The binder in this exercise covers a patch on the small subunit of bacterial acetolactate synthase where a helix lies beside strands of a sheet and their adjoining loops. The surface mixes acidic and basic side chains with a few hydrophobic ones.

Target sequence: MSPTLHENLRPNKAIIRDAKRPVLRLLVRNHPGVMSHVCGLFARRAFNMEAILCLPVEDGEKSVILLLVDEDERLEQVIRQLEKLEDVLDITQEEDGHEAFEAMAEYLAAR

The binder is a 113-residue nanobody, which starts as: DVQLVESGGGLVQPGGSLRLSCAASESSSRPLMLAWYRQGPGEQRELVAVIKSVTGPTYADSVKGRFTISRDNAKNMVYLLMSNLRPEDTAVYYCNRRGFPPWGQGTQVTVSS

In silico complex, binder last:
Amino acid sequence: MSPTLHENLRPNKAIIRDAKRPVLRLLVRNHPGVMSHVCGLFARRAFNMEAILCLPVEDGEKSVILLLVDEDERLEQVIRQLEKLEDVLDITQEEDGHEAFEAMAEYLAAR
Amino acid sequence: DVQLVESGGGLVQPGGSLRLSCAASESSSRPLMLAWYRQGPGEQRELVAVIKSVTGPTYADSVKGRFTISRDNAKNMVYLLMSNLRPEDTAVYYCNRRGFPPWGQGTQVTVSS
């Protein structure tokens, strides 16, 4: 038993709202392992993702992945690898992408 | 949302050249990859070329060595330089983000003797 457990976990809105942290939006084919592969590109470079959302779109054959990451020189190398993946159809930098993570933070805070 | 407007199509003889332009609007959504597609009469839309932000462009086999995609980031423009054109290149050409509707009006390229 741990008496110091976190009883009211709140999302860190300062990190989520930090405009220096870019948001990337990926459109991907919804194939097994694609999200693992995308996450692996960051992990292999010790490059932390602060937040990730993945949702199927249209008829479910494609998914949208939103990534909140640090402003970091390693990002160019990760983008290079993402551009080589056959299952990655689009990569977009979203200046307004923080809004999606803020909405999720609001949802979690109400629960 | 970024809006993409195609231009530069026209009538050209076989063996000729033509440069298509794609003007991108200013947008909070900044695509890192843009593509040219084409659709001939009664055919499905097919991918022609992709330009990427970090890695080099890719091309459909049918146009490799004849078409060159390029980008001017300062002007928010993407170009498709088509050389040694053939009648089978006749199509409406579209500039778009890979896998994203809606499609623009396109620009007609007609290769005919």
């Amino acid at each position: 038993m741990s008496p110091t457990l976190h009883e009211n976990l709140r999302p860190n809105k300062a990190i989520i709202r930090d405009a220096k942290r870019p948001v990337l939006r990926l459109l991907v084919r919804n194939h097994p392992g694609v999200m693992s592969h995308v996450c692996g590109l960051f992990a292999r470079r010790a490059f932390n993702m602060e937040a990730i959302l993945c949702l199927p779109v249209e008829d479910g054959e494609k998914s949208v992945i939103l990534l909140l990451v640090d402003e970091d020189e390693r990002l160019e190398q990760v983008i290079r690898q993402l551009e080589k993946l056959e299952d990655v159809l689009d990569i977009t930098q979203e200046e307004d992408g923080h809004e999606a993570f803020e909405a999720m933070a609001e949802y979690l805070a109400a629960r | 949302d970024v809006q993409l407007v195609e231009s530069g199509g026209g009538l050209v003889q076989p063996g000729g050249s033509l440069r298509l332009s794609c003007a991108a609007s200013e947008s909070s959504s900044r695509p890192l990859m843009l593509a040219w597609y084409r659709q001939g009469p009664g055919e499905q839309r097919e991918l022609v070329a992709v330009i990427k932000s970090v890695t080099g462009p890719t091309y459909a086999d049918s146009v490799k060595g004849r078409f060159t995609i390029s980008r001017d980031n300062a002007k928010n423009m993407v170009y498709l330089l088509m050389s040694n054109l053939r009648p089978e290149d006749t199509a409406v050409y579209y500039c778009n983000r890979r896998g994203f509707p809606p499609w623009g009006q396109g620009t007609q390229v007609t290769v005919s003797s």

Residues are numbered sequentially along each chain, not by an antibody scheme. All structures and outcomes here are computed from models of the interface, and none is measured. Each round edits the best design so far, called the parent.

Is Val54Glu likely to be harmful to binding? Val54, in the binder's CDR2, rests against Glu76, Ile79 and Arg80 on the target helix, and its backbone hydrogen-bonds to target Glu83. Yes, the edit is predicted to be harmful, and the parent stays. The variant cannot be placed reliably on the target. A negative charge probably sits poorly beside an isoleucine and between two glutamates.

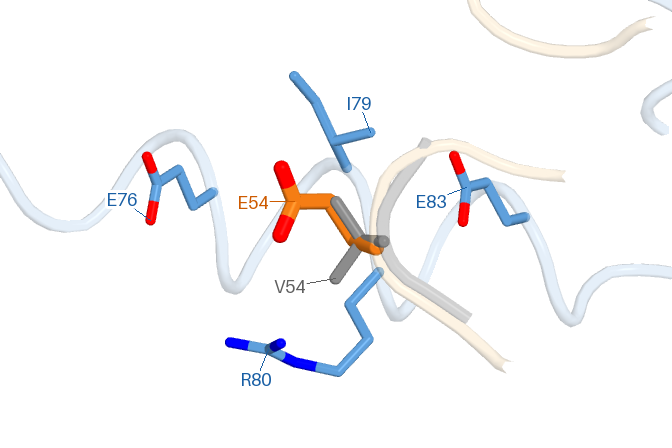
Val54Glu beside target Glu76, Ile79, Arg80 and Glu83, with the old side chain gray, the new one orange and the target's residues blue. These views use one predicted model apiece and draw its polar contacts as dashes; the text follows the consensus of the predictions, so the two can differ.

Does Val54Gly, which removes the side chain lying against that same helix, compromise binding? Yes, predicted binding is badly compromised, and no dependable bound arrangement emerges. Glycine adds no charge, which suggests that the valine's packing matters in itself, although a looser backbone may also contribute.

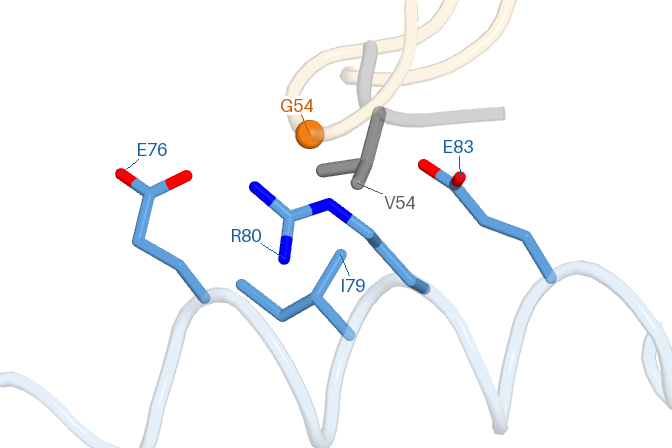
Val54Gly with target Glu76, Ile79, Arg80 and Glu83.

In CDR1, the binder's Ser29 hydrogen-bonds to target Glu94. Compared with the parent, does Ser29Gly improve binding? No, modelled binding declines sharply, and the binder's position becomes uncertain. Losing the hydroxyl removes that bond, and the added flexibility may unsettle a stretch whose neighbors pair with the target's backbone.

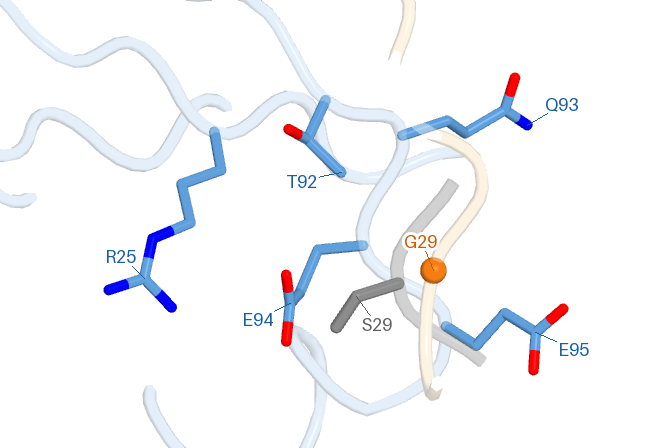
Ser29Gly with target Arg25, Thr92, Gln93, Glu94 and Glu95.

Gly99, in the binder's CDR3, only grazes target Leu27 and Lys62. Is Gly99Asp likely to be harmful? Yes, it is predicted to be very harmful, and the model offers no trustworthy contacts. The nearby lysine might seem to invite an acid, but the position may lack room for a side chain or need a backbone shape that glycine adopts easily.

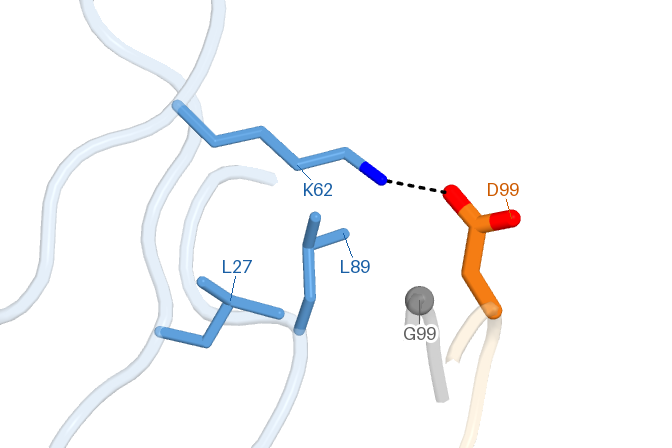
Gly99Asp with target Leu27, Lys62 and Leu89.

The binder's Arg30, in CDR1, makes a backbone-to-backbone hydrogen bond with target Gln93. Does Arg30Leu compromise binding? Yes, severely in the prediction, which finds no convincing placement. Leucine could make the same backbone bond, so that contact does not explain the loss. Arginine's positive charge may suit the acidic run from target Glu94 to Asp96.

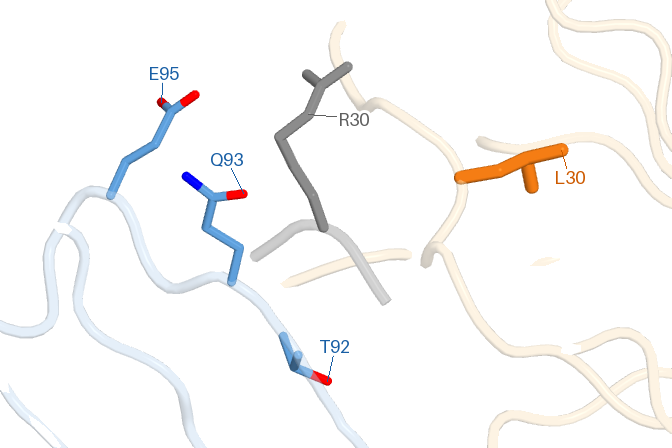
Arg30Leu, overlaid on the parent's pose, with target Thr92, Gln93 and Glu95.

Does Ser53Ala + Val54Phe improve on the parent, which is still the starting design? In CDR2, Ser53 hydrogen-bonds to target Glu83 through both side chain and backbone, while Val54 lies against target Glu76, Ile79 and Arg80. Yes, predicted binding improves, and both edits are carried forward.

Ala53 keeps only the backbone bond. Phe54 covers the same helix residues, retains its backbone bond to target Glu83 and adds another to target Arg80. The ring plausibly covers the isoleucine and the carbon stems of its charged neighbors more fully, but the edits arrive together, so neither can take the credit alone.

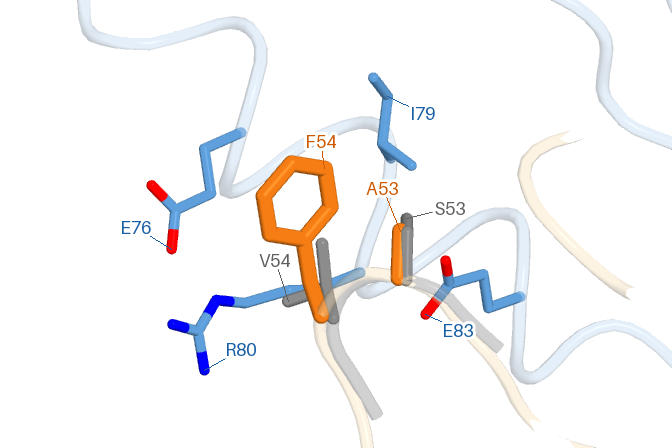
Ser53Ala + Val54Phe with target Glu76, Ile79, Arg80 and Glu83.

In the new parent, CDR3's Phe100 leans on target Leu27. Is Phe100Tyr likely to be harmful? No, it is predicted to be beneficial, and it joins the parent.

Tyr100 lies against target Leu27 and Asp90 and hydrogen-bonds to target Arg25. Elsewhere, binder Ser28 gains packing against target Glu95, while binder Met33 loses its packing against target Glu83. Tyrosine probably suits this mixed surface because it keeps a ring for the leucine and adds a hydroxyl for the arginine.

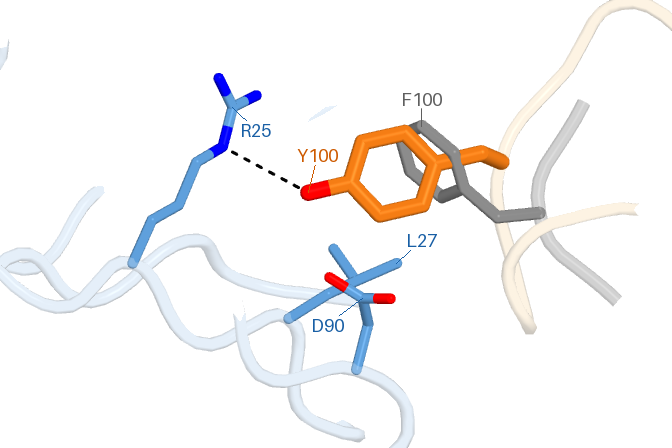
Phe100Tyr with target Arg25, Leu27 and Asp90.

Does Arg30Tyr + Phe54Asn compromise binding? The binder's Arg30 pairs with the backbone of target Gln93, and its Phe54 covers the helix at target Glu76, Ile79 and Arg80. Yes, computed binding suffers greatly, and the parent is kept. No reliable complex is available to inspect. Both positions lose something that earlier rounds suggest is useful, a positive charge at one and a hydrophobic side chain at the other, but their shares of the damage are unknown.

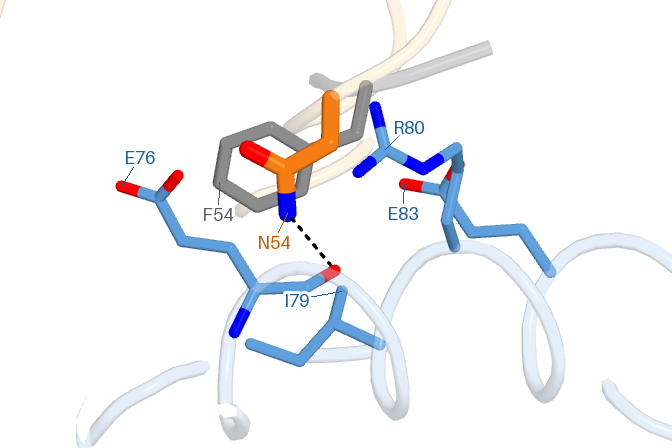
Phe54Asn with target Glu76, Ile79, Arg80 and Glu83.

The binder's Ser29 bonds to target Glu94. Its Arg97, in CDR3, forms a salt bridge with target Asp90 and a hydrogen bond with target Thr92, though it lies near the like charge of target Arg25. Does Ser29Leu + Arg97Tyr improve on the parent? No, predicted binding falls steeply, leaving the docking in doubt. Leucine cannot replace the serine's hydrogen bond, nor tyrosine the salt bridge, and either loss could outweigh any relief from repulsion.

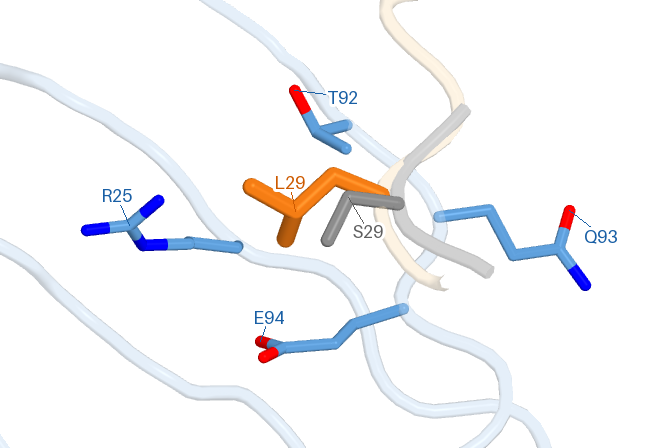
Ser29Leu with target Arg25, Thr92, Gln93 and Glu94.

In the current parent, the backbone of binder Gly99 hydrogen-bonds to target Lys62. Is Gly99Arg likely to be harmful? Yes, the expected harm is large.

That bond disappears, and Arg99 sits near the positive charge of target Arg29. Binder Arg98 also loses its hydrogen bonds to the backbone of target Val88 and Leu89. Farther off, binder Ser28 stops packing against target Glu95, and binder Met33 regains contact with target Glu83. Repulsion may contribute, but aspartate also fares badly here, so a need for glycine's small size or flexibility better fits both results.

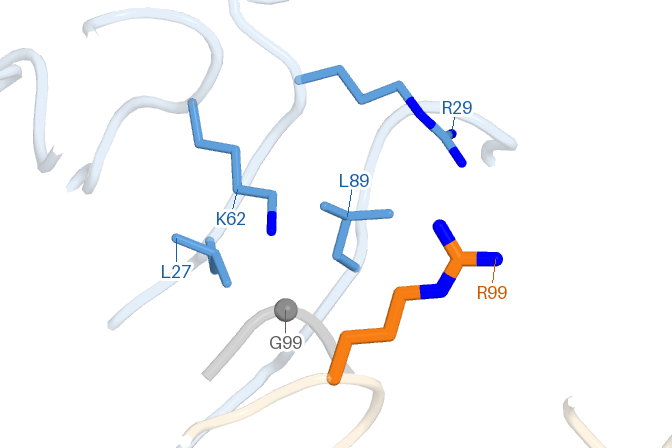
Gly99Arg with target Leu27, Arg29, Lys62 and Leu89.

Does Ser29Tyr, which puts a ring with a hydroxyl in place of the serine bonded to target Glu94, compromise binding? Yes, modelled binding is much weaker, and the new contacts cannot be established. A hydroxyl alone is apparently not enough. Taken with the glycine result, this suggests that the position needs a polar group held close to the backbone.

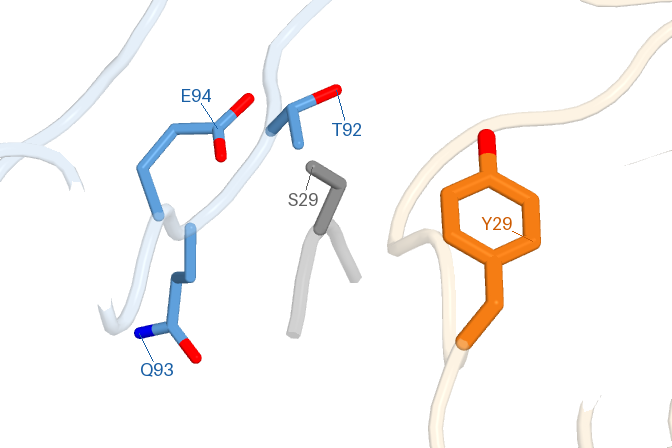
Ser29Tyr, overlaid on the parent's pose, with target Thr92, Gln93 and Glu94.

The binder's Tyr100 bonds to target Arg25 and lies against target Leu27 and Asp90. Does Tyr100Pro improve on the parent? No, predicted binding declines.

Pro100 merely brushes target Leu27. Binder Arg98 loses its bonds to the backbone of target Val88 and Leu89 and comes near target Arg29, while binder Gly99 loses its bond to target Lys62. Proline seems both to give up the tyrosine's contacts and to disturb the neighboring loop residues.

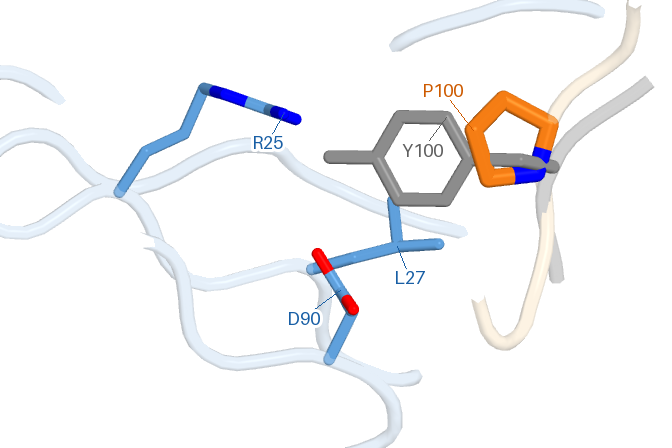
Tyr100Pro with target Arg25, Leu27 and Asp90.

Is Leu32Ile + Phe54Pro likely to be harmful? CDR1's Leu32 nestles against target Ile79 and Ile91 and pairs with the latter's backbone. Binder Phe54 covers the helix, with backbone bonds to target Arg80 and Glu83. Yes, the pair is predicted to do great harm, and no clear binding mode remains. Proline lacks both the aromatic ring and a backbone hydrogen-bond donor, while isoleucine branches closer to the backbone than leucine and may fit differently. Either edit could be responsible.

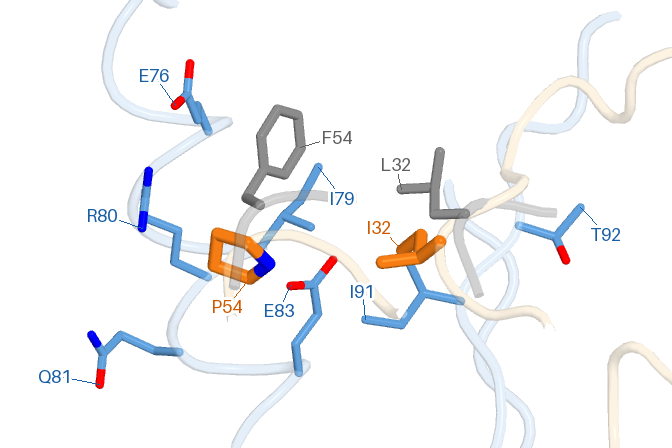
Leu32Ile + Phe54Pro, overlaid on the parent's pose, with target Glu76, Ile79, Arg80, Gln81, Glu83, Ile91 and Thr92.

CDR1's Pro31 makes only glancing contact with target Asp90, Ile91 and Thr92, whereas binder Arg97 forms its salt bridge and hydrogen bond along that stretch. Does Pro31His + Arg97Ser compromise binding? Yes, computed binding drops heavily, and the modelled complex is too uncertain to read. Serine cannot supply the salt bridge, and replacing proline may loosen or crowd CDR1, but this round does not separate those effects.

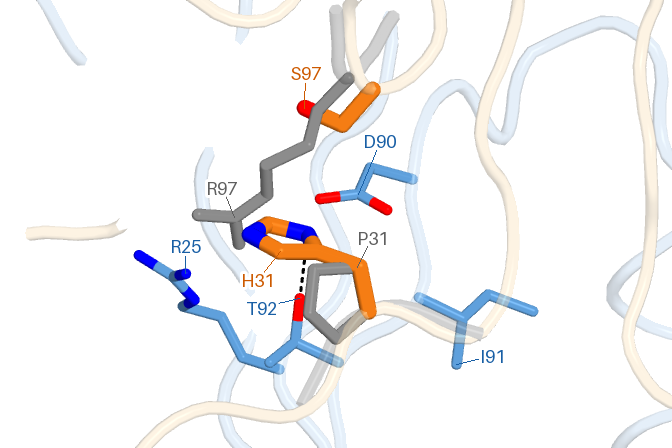
Pro31His + Arg97Ser with target Arg25, Asp90, Ile91 and Thr92.

Does Ser28Val + Tyr100Ile improve on the parent? CDR1's Ser28 touches target Glu95, pairs with its backbone and hydrogen-bonds to target Asp96, while binder Tyr100 engages target Arg25, Leu27 and Asp90. No, predicted binding declines by a wide margin.

Val28 keeps the backbone pairing and lies against target Glu95 and Asp96, and Ile100 still meets target Leu27 and Asp90. However, the hydrogen bonds to target Asp96 and Arg25 are gone, as are those from binder Arg98 to target Val88 and from binder Gly99 to target Lys62. Packing apparently cannot make up for these polar contacts, though neither edit is tested alone.

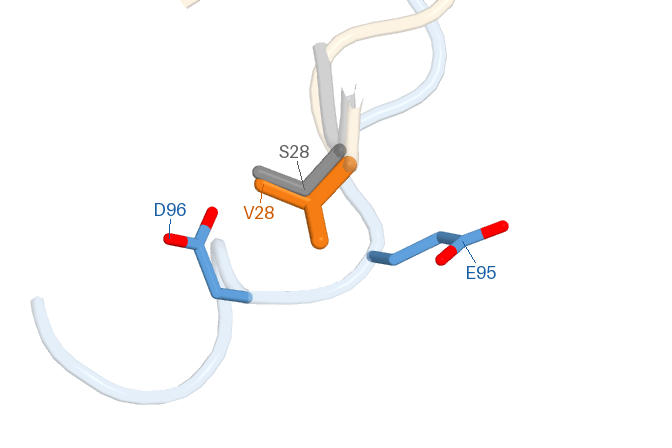
Ser28Val with target Glu95 and Asp96.

Is Ser29Tyr + Tyr100Gln likely to be harmful? It replaces the serine bonded to target Glu94 and the tyrosine that meets target Arg25, Leu27 and Asp90. Yes, it is predicted to be highly harmful, and the binder finds no credible seat. Ser29Tyr alone is already very damaging, so little can be concluded about the glutamine.

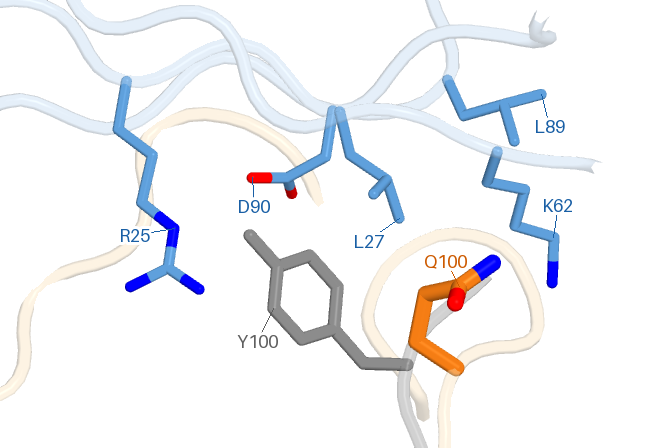
Tyr100Gln, overlaid on the parent's pose, with target Arg25, Leu27, Lys62, Leu89 and Asp90.

The best design overall carries Ser53Ala + Val54Phe + Phe100Tyr. Its predicted binding is far better than that of the starting design, and its interface is modelled with moderate confidence.

Final sequence: DVQLVESGGGLVQPGGSLRLSCAASESSSRPLMLAWYRQGPGEQRELVAVIKAFTGPTYADSVKGRFTISRDNAKNMVYLLMSNLRPEDTAVYYCNRRGYPPWGQGTQVTVSS

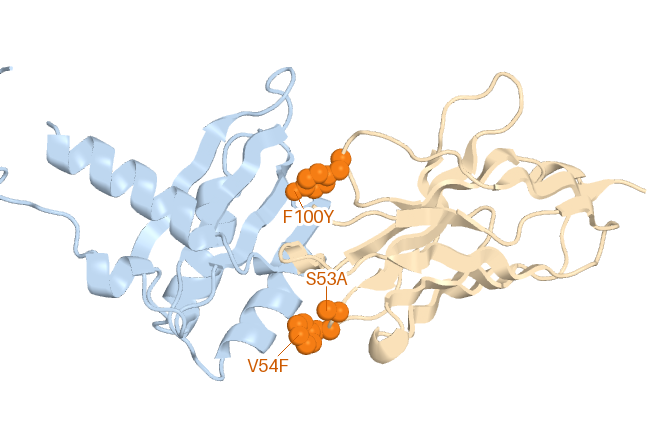
The whole final complex, with the target pale blue, the binder pale orange and the side chains that differ from the start as orange spheres.

On the target helix, the predictions favor a hydrophobic side chain at binder position 54, best seen as phenylalanine paired with Ala53, over target Glu76, Ile79 and Arg80. Binder residues Lys52 to Thr55 surround target Glu83 with hydrogen bonds, and binder Leu32 spans target Ile79 and Ile91.

Along the strands, they favor a CDR1 that pairs with the target's backbone and keeps a small, polar Ser29 and a basic Arg30. In CDR3, they favor glycine at 99 and tyrosine at 100, whose ring and hydroxyl serve target Leu27 and Arg25. Binder Ser28 and Arg97, the partners of target Asp96 and Asp90, also look worth keeping, although, like binder Pro31 and Leu32, they are changed only alongside another edit.

The predictions argue against an acid or glycine at binder position 54, against removing or greatly enlarging the side chain at 29, against either charge at 99 or proline at 100, and against trading hydrogen bonds for hydrophobic contact alone.